# An antibody Fv against a Fusarium RanBP2-type domain

A methionine on a surface loop stands out in this largely polar site on a RanBP2-type domain-containing protein from the Fusarium solani species complex. All structures and binding effects here are model predictions, and experiments might show otherwise.

Target: MPTTVTNIVRDDHTKWRCQHCQKINDMGVTHCTRCNKKRSIGAQAINQENSMIGELQITNTAGDEFWEYGDYIEVIHERYA

Starting Fv: VH: QVQLQESGPGLVKPSETLSLTCTVSGFSIEDYRLHWVRQAPGKGLEWLGVIDFNGDTHYNTPFTSRLTISVDTSKNQFSLKLSSVTAADTAVYYCARNLSFILDHWGQGTLVTVSS VL: EIVLTQSPDFQSVTPKEKVTITCRASQSVSLNLHWYQQKPDQSPKLLIKHARTLLSGIPSRFSGSGSGTDFTLTINSLEAEDAATYYCQQSQTELWTFGQGTKLEIK

This is the structural model for those sequences.
Amino acid sequence: MPTTVTNIVRDDHTKWRCQHCQKINDMGVTHCTRCNKKRSIGAQAINQENSMIGELQITNTAGDEFWEYGDYIEVIHERYA
Amino acid sequence: QVQLQESGPGLVKPSETLSLTCTVSGFSIEDYRLHWVRQAPGKGLEWLGVIDFNGDTHYNTPFTSRLTISVDTSKNQFSLKLSSVTAADTAVYYCARNLSFILDHWGQGTLVTVSS
Amino acid sequence: EIVLTQSPDFQSVTPKEKVTITCRASQSVSLNLHWYQQKPDQSPKLLIKHARTLLSGIPSRFSGSGSGTDFTLTINSLEAEDAATYYCQQSQTELWTFGQGTKLEIK
Repeated sequence: MPTTVTNIVRDDHTKWRCQHCQKINDMGVTHCTRCNKKRSIGAQAINQENSMIGELQITNTAGDEFWEYGDYIEVIHERYA
Repeated sequence: QVQLQESGPGLVKPSETLSLTCTVSGFSIEDYRLHWVRQAPGKGLEWLGVIDFNGDTHYNTPFTSRLTISVDTSKNQFSLKLSSVTAADTAVYYCARNLSFILDHWGQGTLVTVSS
Repeated sequence: EIVLTQSPDFQSVTPKEKVTITCRASQSVSLNLHWYQQKPDQSPKLLIKHARTLLSGIPSRFSGSGSGTDFTLTINSLEAEDAATYYCQQSQTELWTFGQGTKLEIK
């Protein structure tokens, strides 16, 4: 499947999971509240249900973050089984 | 080059403590979470536990009373101690580096046999 | 504890056939499901992270799908070197678990 990255944060992307220590943090903080590491490549995009919906792929030199959101493609077999 | 290597006695008597060391190179153990995983002969992988960079540990439920994972940053090593062993603890023991949410580098494993 | 149950436990397979291995989680792990390959006398090797993302250097005949509780590893045209044991692993919680494994052998 084609993969796209975006610097537009989805409305349901309300939290992030630290790539270093795995603590879930509100998107409003840029440094993990447990380990104080800055949000960086490998951080997970998290929704209000604490589900992973994407991953941080690129942070440019201006500090813009580019996220890859997972397509939630339902397995066809599950729908027809 | 990232490398992890397990070392320790290959034979341990029942009721004694199994003690292993993982020596790493190519990275600082202060920068990564570090795991132990074991595999009994002919069986599947069993996650034992992890140590964080601040020394916090999380152990798999059956091992909470017997397992200690610790780190020696001056030697770039971390270790496993499993007390009160029985024949059921016979396994290949792996150390592994945690990158984000996966284990990206594993040691080659070391067999520990628990026998009288 | 999140239990991962793989199916089948064992499969004997002819080269060039399509192989499907499933992993079912006892509760949702969202996309935090990963697949490892272990060949005899070797350490495990990561194939797929986050259900669907193929690691660099892994042949494109491998693919992963699913989210939540039901996941699938597919080998689209089996090759002889794919004979190995395959494990799923979840990282949804701090207490990681592996599936029991699926052993593939060549007929």

Binder residues are marked HC (heavy chain) or LC (light chain), and unmarked residues belong to the target. Numbering is sequential along each chain and follows no antibody scheme. Each step applies one or more swaps to the baseline, the best design so far.

## The H20 and R34 loops

Step 1 is HC D31→G / HC F53→N / HC N98→D / LC E94→T. In that order, the old residues make a backbone hydrogen bond to H20, lie against H20 and C21, graze Q22 and form a salt bridge with R34. The set is predicted to be tolerated, and the baseline stays. HC G31 keeps the bond, which needs no side chain, and HC N53 still meets H20. The salt bridge goes, but so does a close approach between HC R33 and the likewise positive R34, which may compensate.

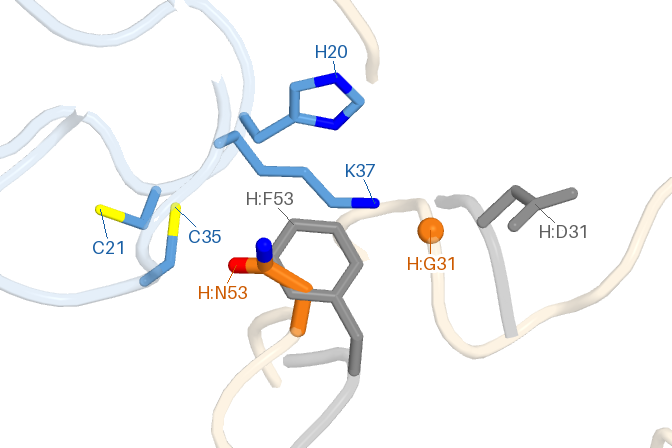
HC F53→N / HC D31→G beside H20 and C21, with old side chains gray, new ones orange and target residues blue. In every panel, a dashed line is a polar contact in that particular model; some don't hold up in repeat predictions, and the text doesn't count them.

## The surface around Q44 and M52

Step 2 is HC D31→T / LC N32→F / LC R52→Y / LC E94→Y, at residues that meet H20, Q44, D71 and R34 respectively. It ranks far lower, with no reliable placement on the target. Phenylalanine cannot reproduce the hydrogen bond from LC N32 to Q44, though any of the swaps could contribute.

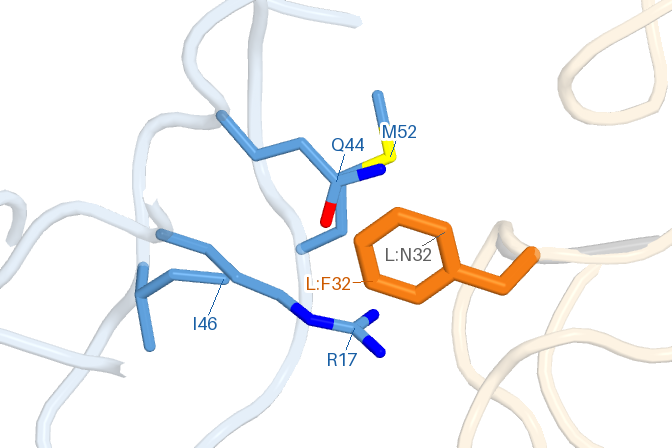
LC N32→F near Q44 and M52, with the variant laid onto the baseline pose.

Step 3, LC L31→I, alters a side chain resting against M52. By the model, the variant is far less likely to bind. Its pose is uncertain, but since the two residues are equal in size, branching nearer the backbone may be the problem.

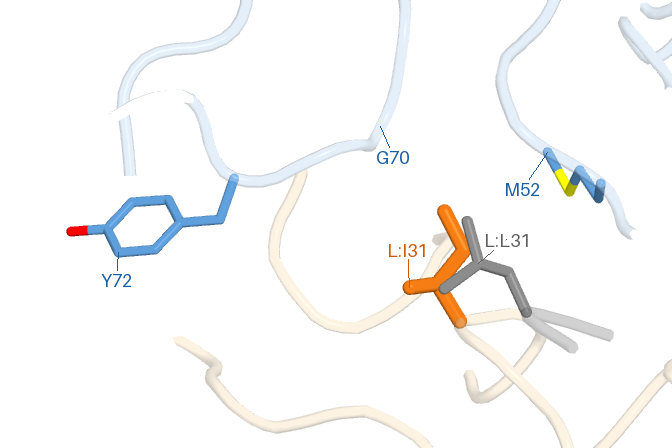
LC L31→I beside M52, G70 and Y72.

In step 4, LC N32→Q lengthens the amide that hydrogen-bonds to Q44. This is predicted to be severely damaging. No dependable complex emerges, suggesting little room for an extra methylene.

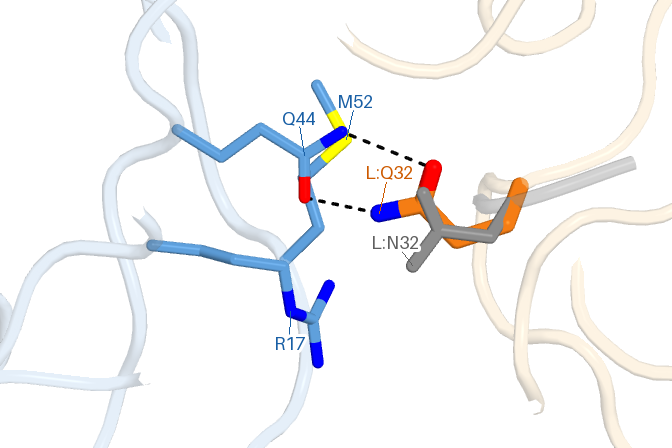
LC N32→Q among R17, Q44 and M52.

Step 5 combines HC F53→T / HC S100→N / LC L31→W / LC N32→Q. The old HC residues cover H20 and C21 and brush Q19, Q22 and G42, while the LC pair meets M52 and Q44. The design ranks far lower and lacks a settled pose. LC N32→Q could suffice to explain this, so the other swaps cannot be judged.

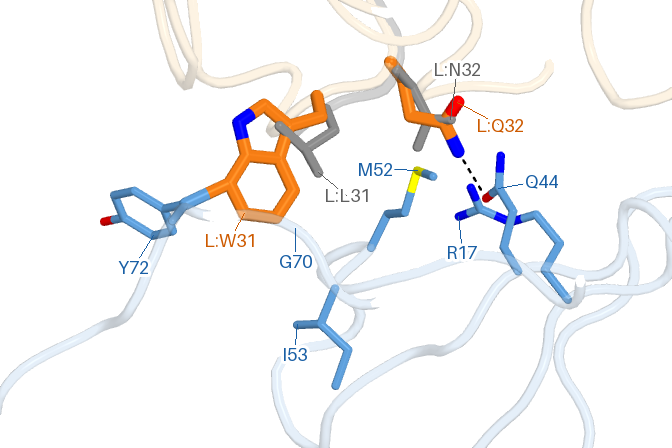
LC L31→W / LC N32→Q near Q44, M52 and Y72.

Step 6 is HC F101→W / LC R52→K. The phenylalanine nestles among R17, Q19, Q22 and Q44, and the arginine just reaches D71. The pair is predicted to be highly damaging, leaving the pose unresolved. Tryptophan may be too large here, although its effect is not isolated.

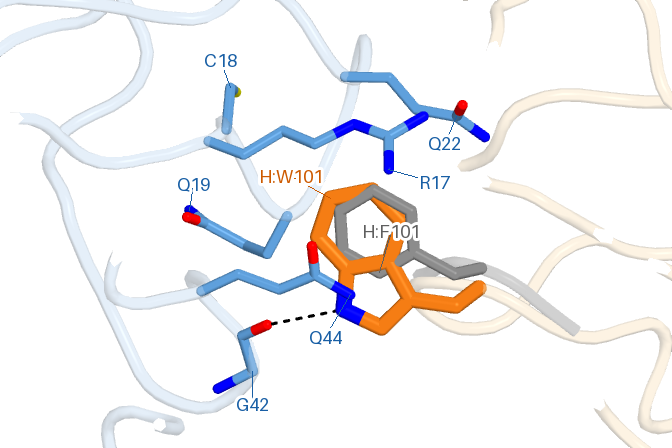
HC F101→W among R17, Q19, Q22 and Q44.

## The acidic edge

Step 7, LC T53→K, changes a CDR-L2 residue with no lasting target contact. It ranks higher and becomes the baseline. The lysine forms a salt bridge with E68, probably because it has the reach and charge that threonine lacks, while HC D31 loses its bond to H20.

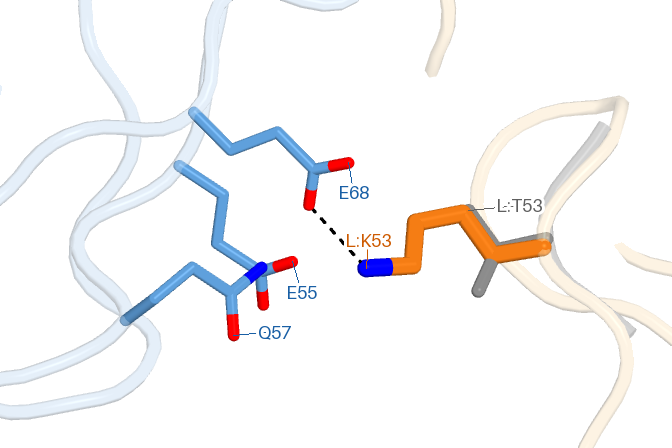
LC T53→K near E55, Q57 and E68.

## The CDR3 loops and their flanks

Step 8 is HC S100→L / LC Q92→L. The serine lightly touches Q19, Q22, I41 and G42, and the glutamine's backbone bonds to R17. The model finds binding far less likely. Without a trustworthy pose, contacts cannot show which leucine is responsible.

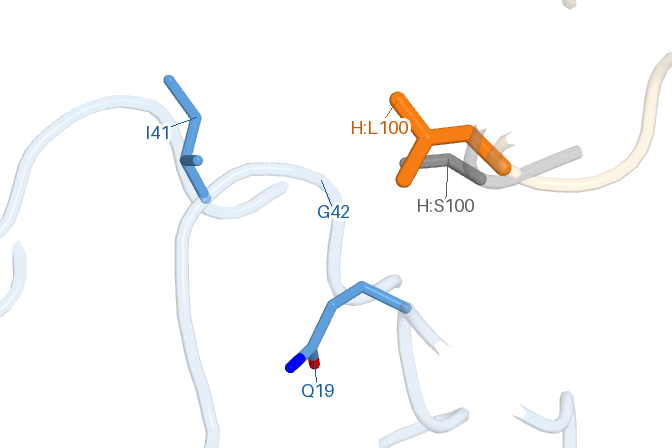
HC S100→L beside Q19, I41 and G42.

Step 9, LC L31→A, trims the leucine that lies on M52. The variant ranks lower. Alanine touches Y72 instead, and LC H50 loses its hydrogen bond to Q44. Together with step 3, this suggests that M52 favors both the length and the shape of leucine.

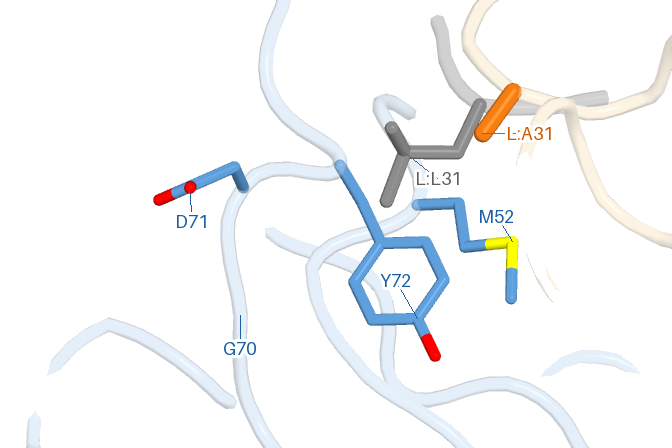
LC L31→A near M52 and Y72.

Step 10 is HC S100→W / HC F101→G / LC T93→S / LC W96→R. The phenylalanine sits among R17, Q19, Q22 and Q44, whereas the others make only glancing contacts, each including Q22. The set is predicted to be severely damaging, and no clear pose results. Removing the central ring is a plausible cause, though not the only one.

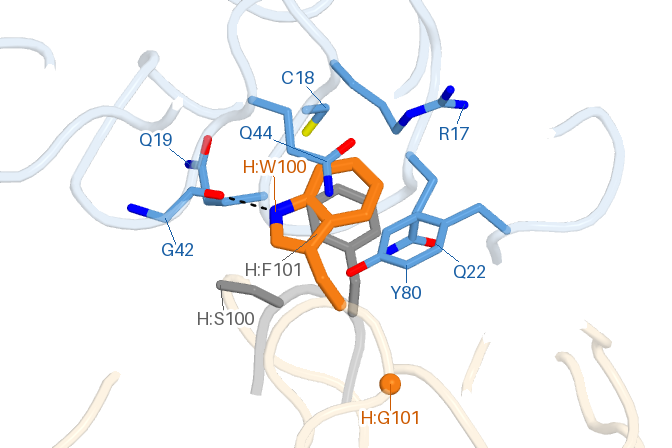
HC S100→W / HC F101→G near R17, Q19, Q22 and Q44.

Step 11, HC H58→Y / HC S100→L, replaces a histidine that grazes R34 and the serine skirting Q19 and G42. It ranks lower. The tyrosine hydrogen-bonds to R34, and the leucine packs against Q19 and G42 while its backbone bonds to Q22. However, LC Q92 loses its backbone bond to R17, so the added bulk may disturb the existing fit.

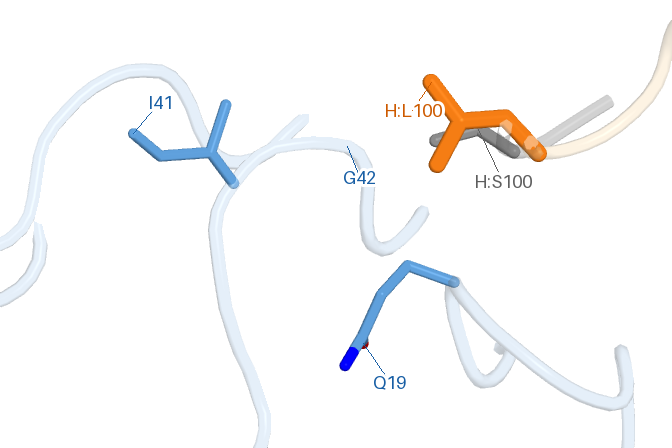
HC S100→L with Q19, I41 and G42.

## H20, Q22 and R34

Step 12, HC R33→N, shortens a CDR-H1 residue lying against Q22. The swap is predicted to be advantageous and is carried forward. Asparagine hydrogen-bonds to the H20 backbone, although the HC F53–H20 and LC S30–M52 packing and the LC H50–Q44 bond lapse. In this setting, the new bond or the removal of positive charge near R34 may help.

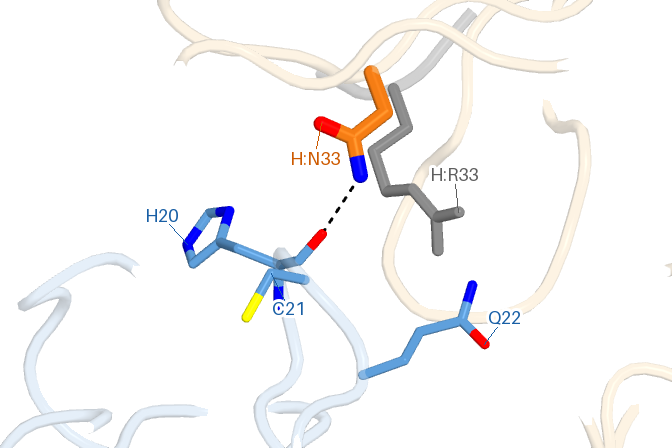
HC R33→N beside H20, C21 and Q22.

Step 13 is HC Y32→D / LC W96→Y. The old tyrosine has no persistent target contact, and the tryptophan only brushes Q22. By the model, this design is more likely to bind, and it becomes the baseline. LC Y96 hydrogen-bonds to Q22 and LC E94 now packs there too, while HC D32 finds no partner. A smaller ring may ease the fit, but either swap could carry the gain.

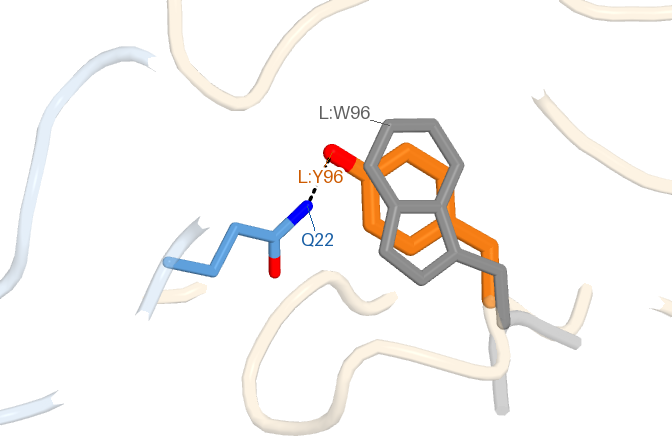
LC W96→Y beside Q22.

Step 14, LC Y96→T, removes the ring whose hydroxyl reaches Q22. It ranks about level, so tyrosine stays. Threonine makes no stable contact, and a salt bridge appears between LC K49 and E55. The bond to Q22 therefore seems dispensable, or at least replaceable.

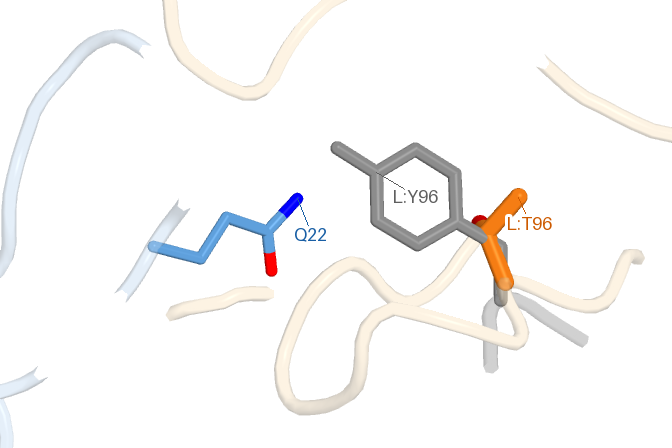
LC Y96→T next to Q22.

Step 15 is HC L34→V / HC F53→V / HC D56→E / HC I102→A. Of the old residues, only the phenylalanine holds a steady contact, now with K37. The set ranks higher, and all four swaps enter the baseline. HC V53 meets H20, HC E56 forms a salt bridge with R34, and HC D52 and HC N54 settle against C21 and C35 respectively, while LC Y96 loses its Q22 bond. A closer fit of CDR-H2 is the likely reason, though no single swap can be credited.

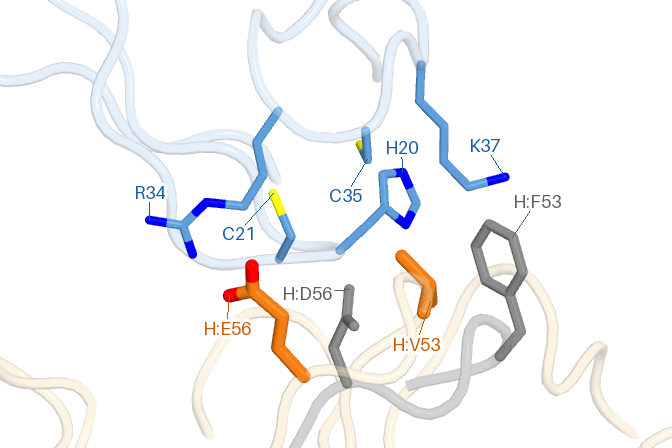
HC F53→V / HC D56→E near H20, R34 and K37, with the old binder laid onto the new pose.

## The central pocket and the surrounding loops

Step 16, HC F101→Y, adds a hydroxyl to the ring among R17, Q19, Q22 and Q44. It is predicted to be damaging. Tyrosine keeps that packing and bonds to the R17 and C18 backbones, but the HC D52–C21 and LC E94–Q22 contacts disappear. Accommodating the hydroxyl may cost more than its bonds return.

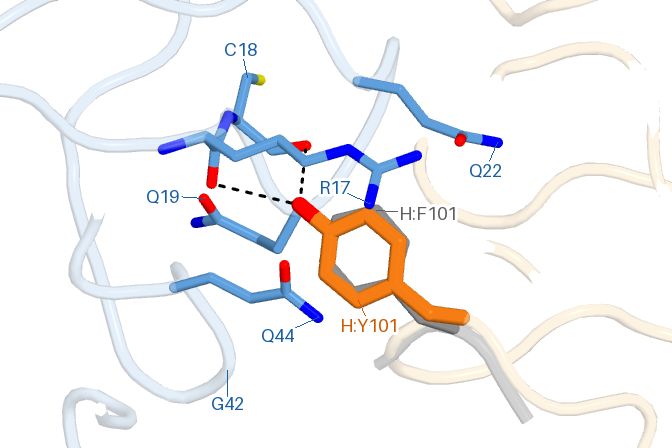
HC F101→Y among R17, C18, Q19, Q22 and Q44.

Step 17, LC S30→G, replaces a serine that lies against S51, M52 and Y72 and bonds to the M52 backbone. The variant is less likely to bind, by the model. Glycine retains only a faint touch on S51, and the lost contacts probably explain the drop.

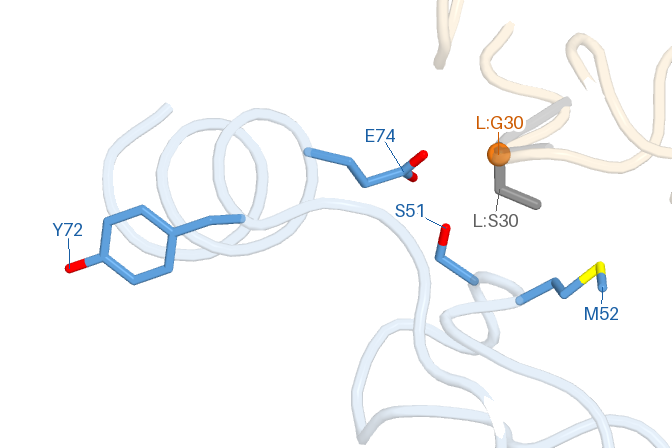
LC S30→G near S51, M52 and Y72.

Step 18, HC N33→R / HC E56→D, restores two starting residues where the baseline bonds to the H20 backbone and pairs with R34. The combination is predicted to be tolerated, and the baseline is unchanged. Arginine makes no lasting contact, aspartate keeps the salt bridge, and HC V53–C21 packing and the LC H50–Q44 bond appear as HC D52 leaves C21. Neither HC N33 nor the longer acid seems essential in this background.

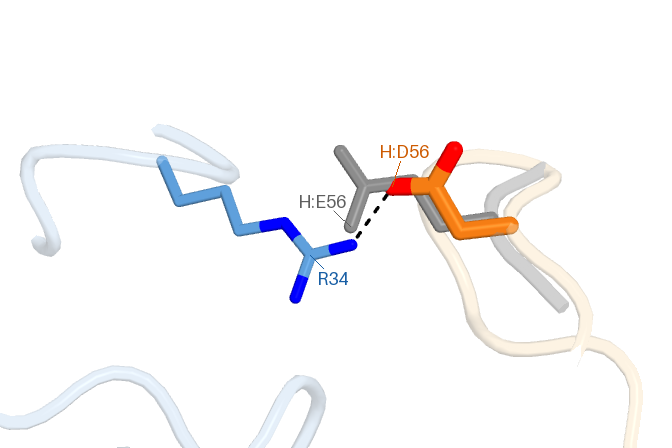
HC E56→D beside R34.

## The whole interface

The best design comes from step 15 and ranks far higher than the start, with a confidently modelled interface. It carries HC Y32→D / HC R33→N / HC L34→V / HC F53→V / HC D56→E / HC I102→A / LC T53→K / LC W96→Y.

Final Fv: VH: QVQLQESGPGLVKPSETLSLTCTVSGFSIEDDNVHWVRQAPGKGLEWLGVIDVNGETHYNTPFTSRLTISVDTSKNQFSLKLSSVTAADTAVYYCARNLSFALDHWGQGTLVTVSS VL: EIVLTQSPDFQSVTPKEKVTITCRASQSVSLNLHWYQQKPDQSPKLLIKHARKLLSGIPSRFSGSGSGTDFTLTINSLEAEDAATYYCQQSQTELYTFGQGTKLEIK

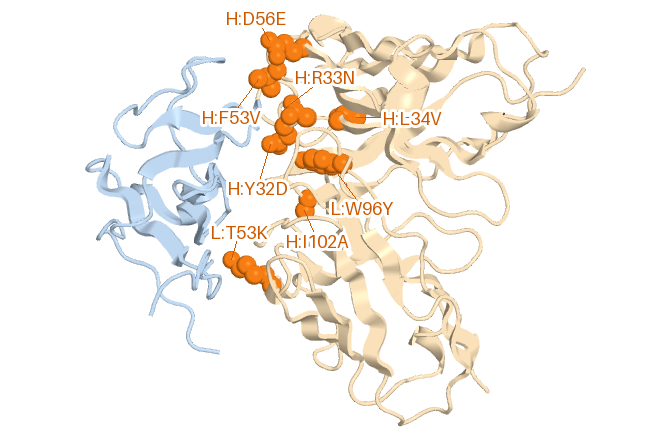
The final complex, with the target pale blue, the binder pale orange and side chains that differ from the start as orange spheres.

The predictions favor an unchanged core: HC F101 among R17, Q19, Q22 and Q44, the small polar LC S30 and aliphatic LC L31 against M52, and the short amide of LC N32 at Q44. Around that core they favor complementary charge, most clearly LC K53 facing E68. The best design also pairs R34 with an acid at HC 56, where either length can reach, while HC 33, HC 53 and LC 96 accept varied side chains.

The predictions argue against enlarging or removing the HC F101 ring, reshaping LC L31, lengthening LC N32 or stripping the side chain from LC S30. Extra hydrogen bonds are no guarantee of a higher rank, particularly when they come with added bulk near the center of the site.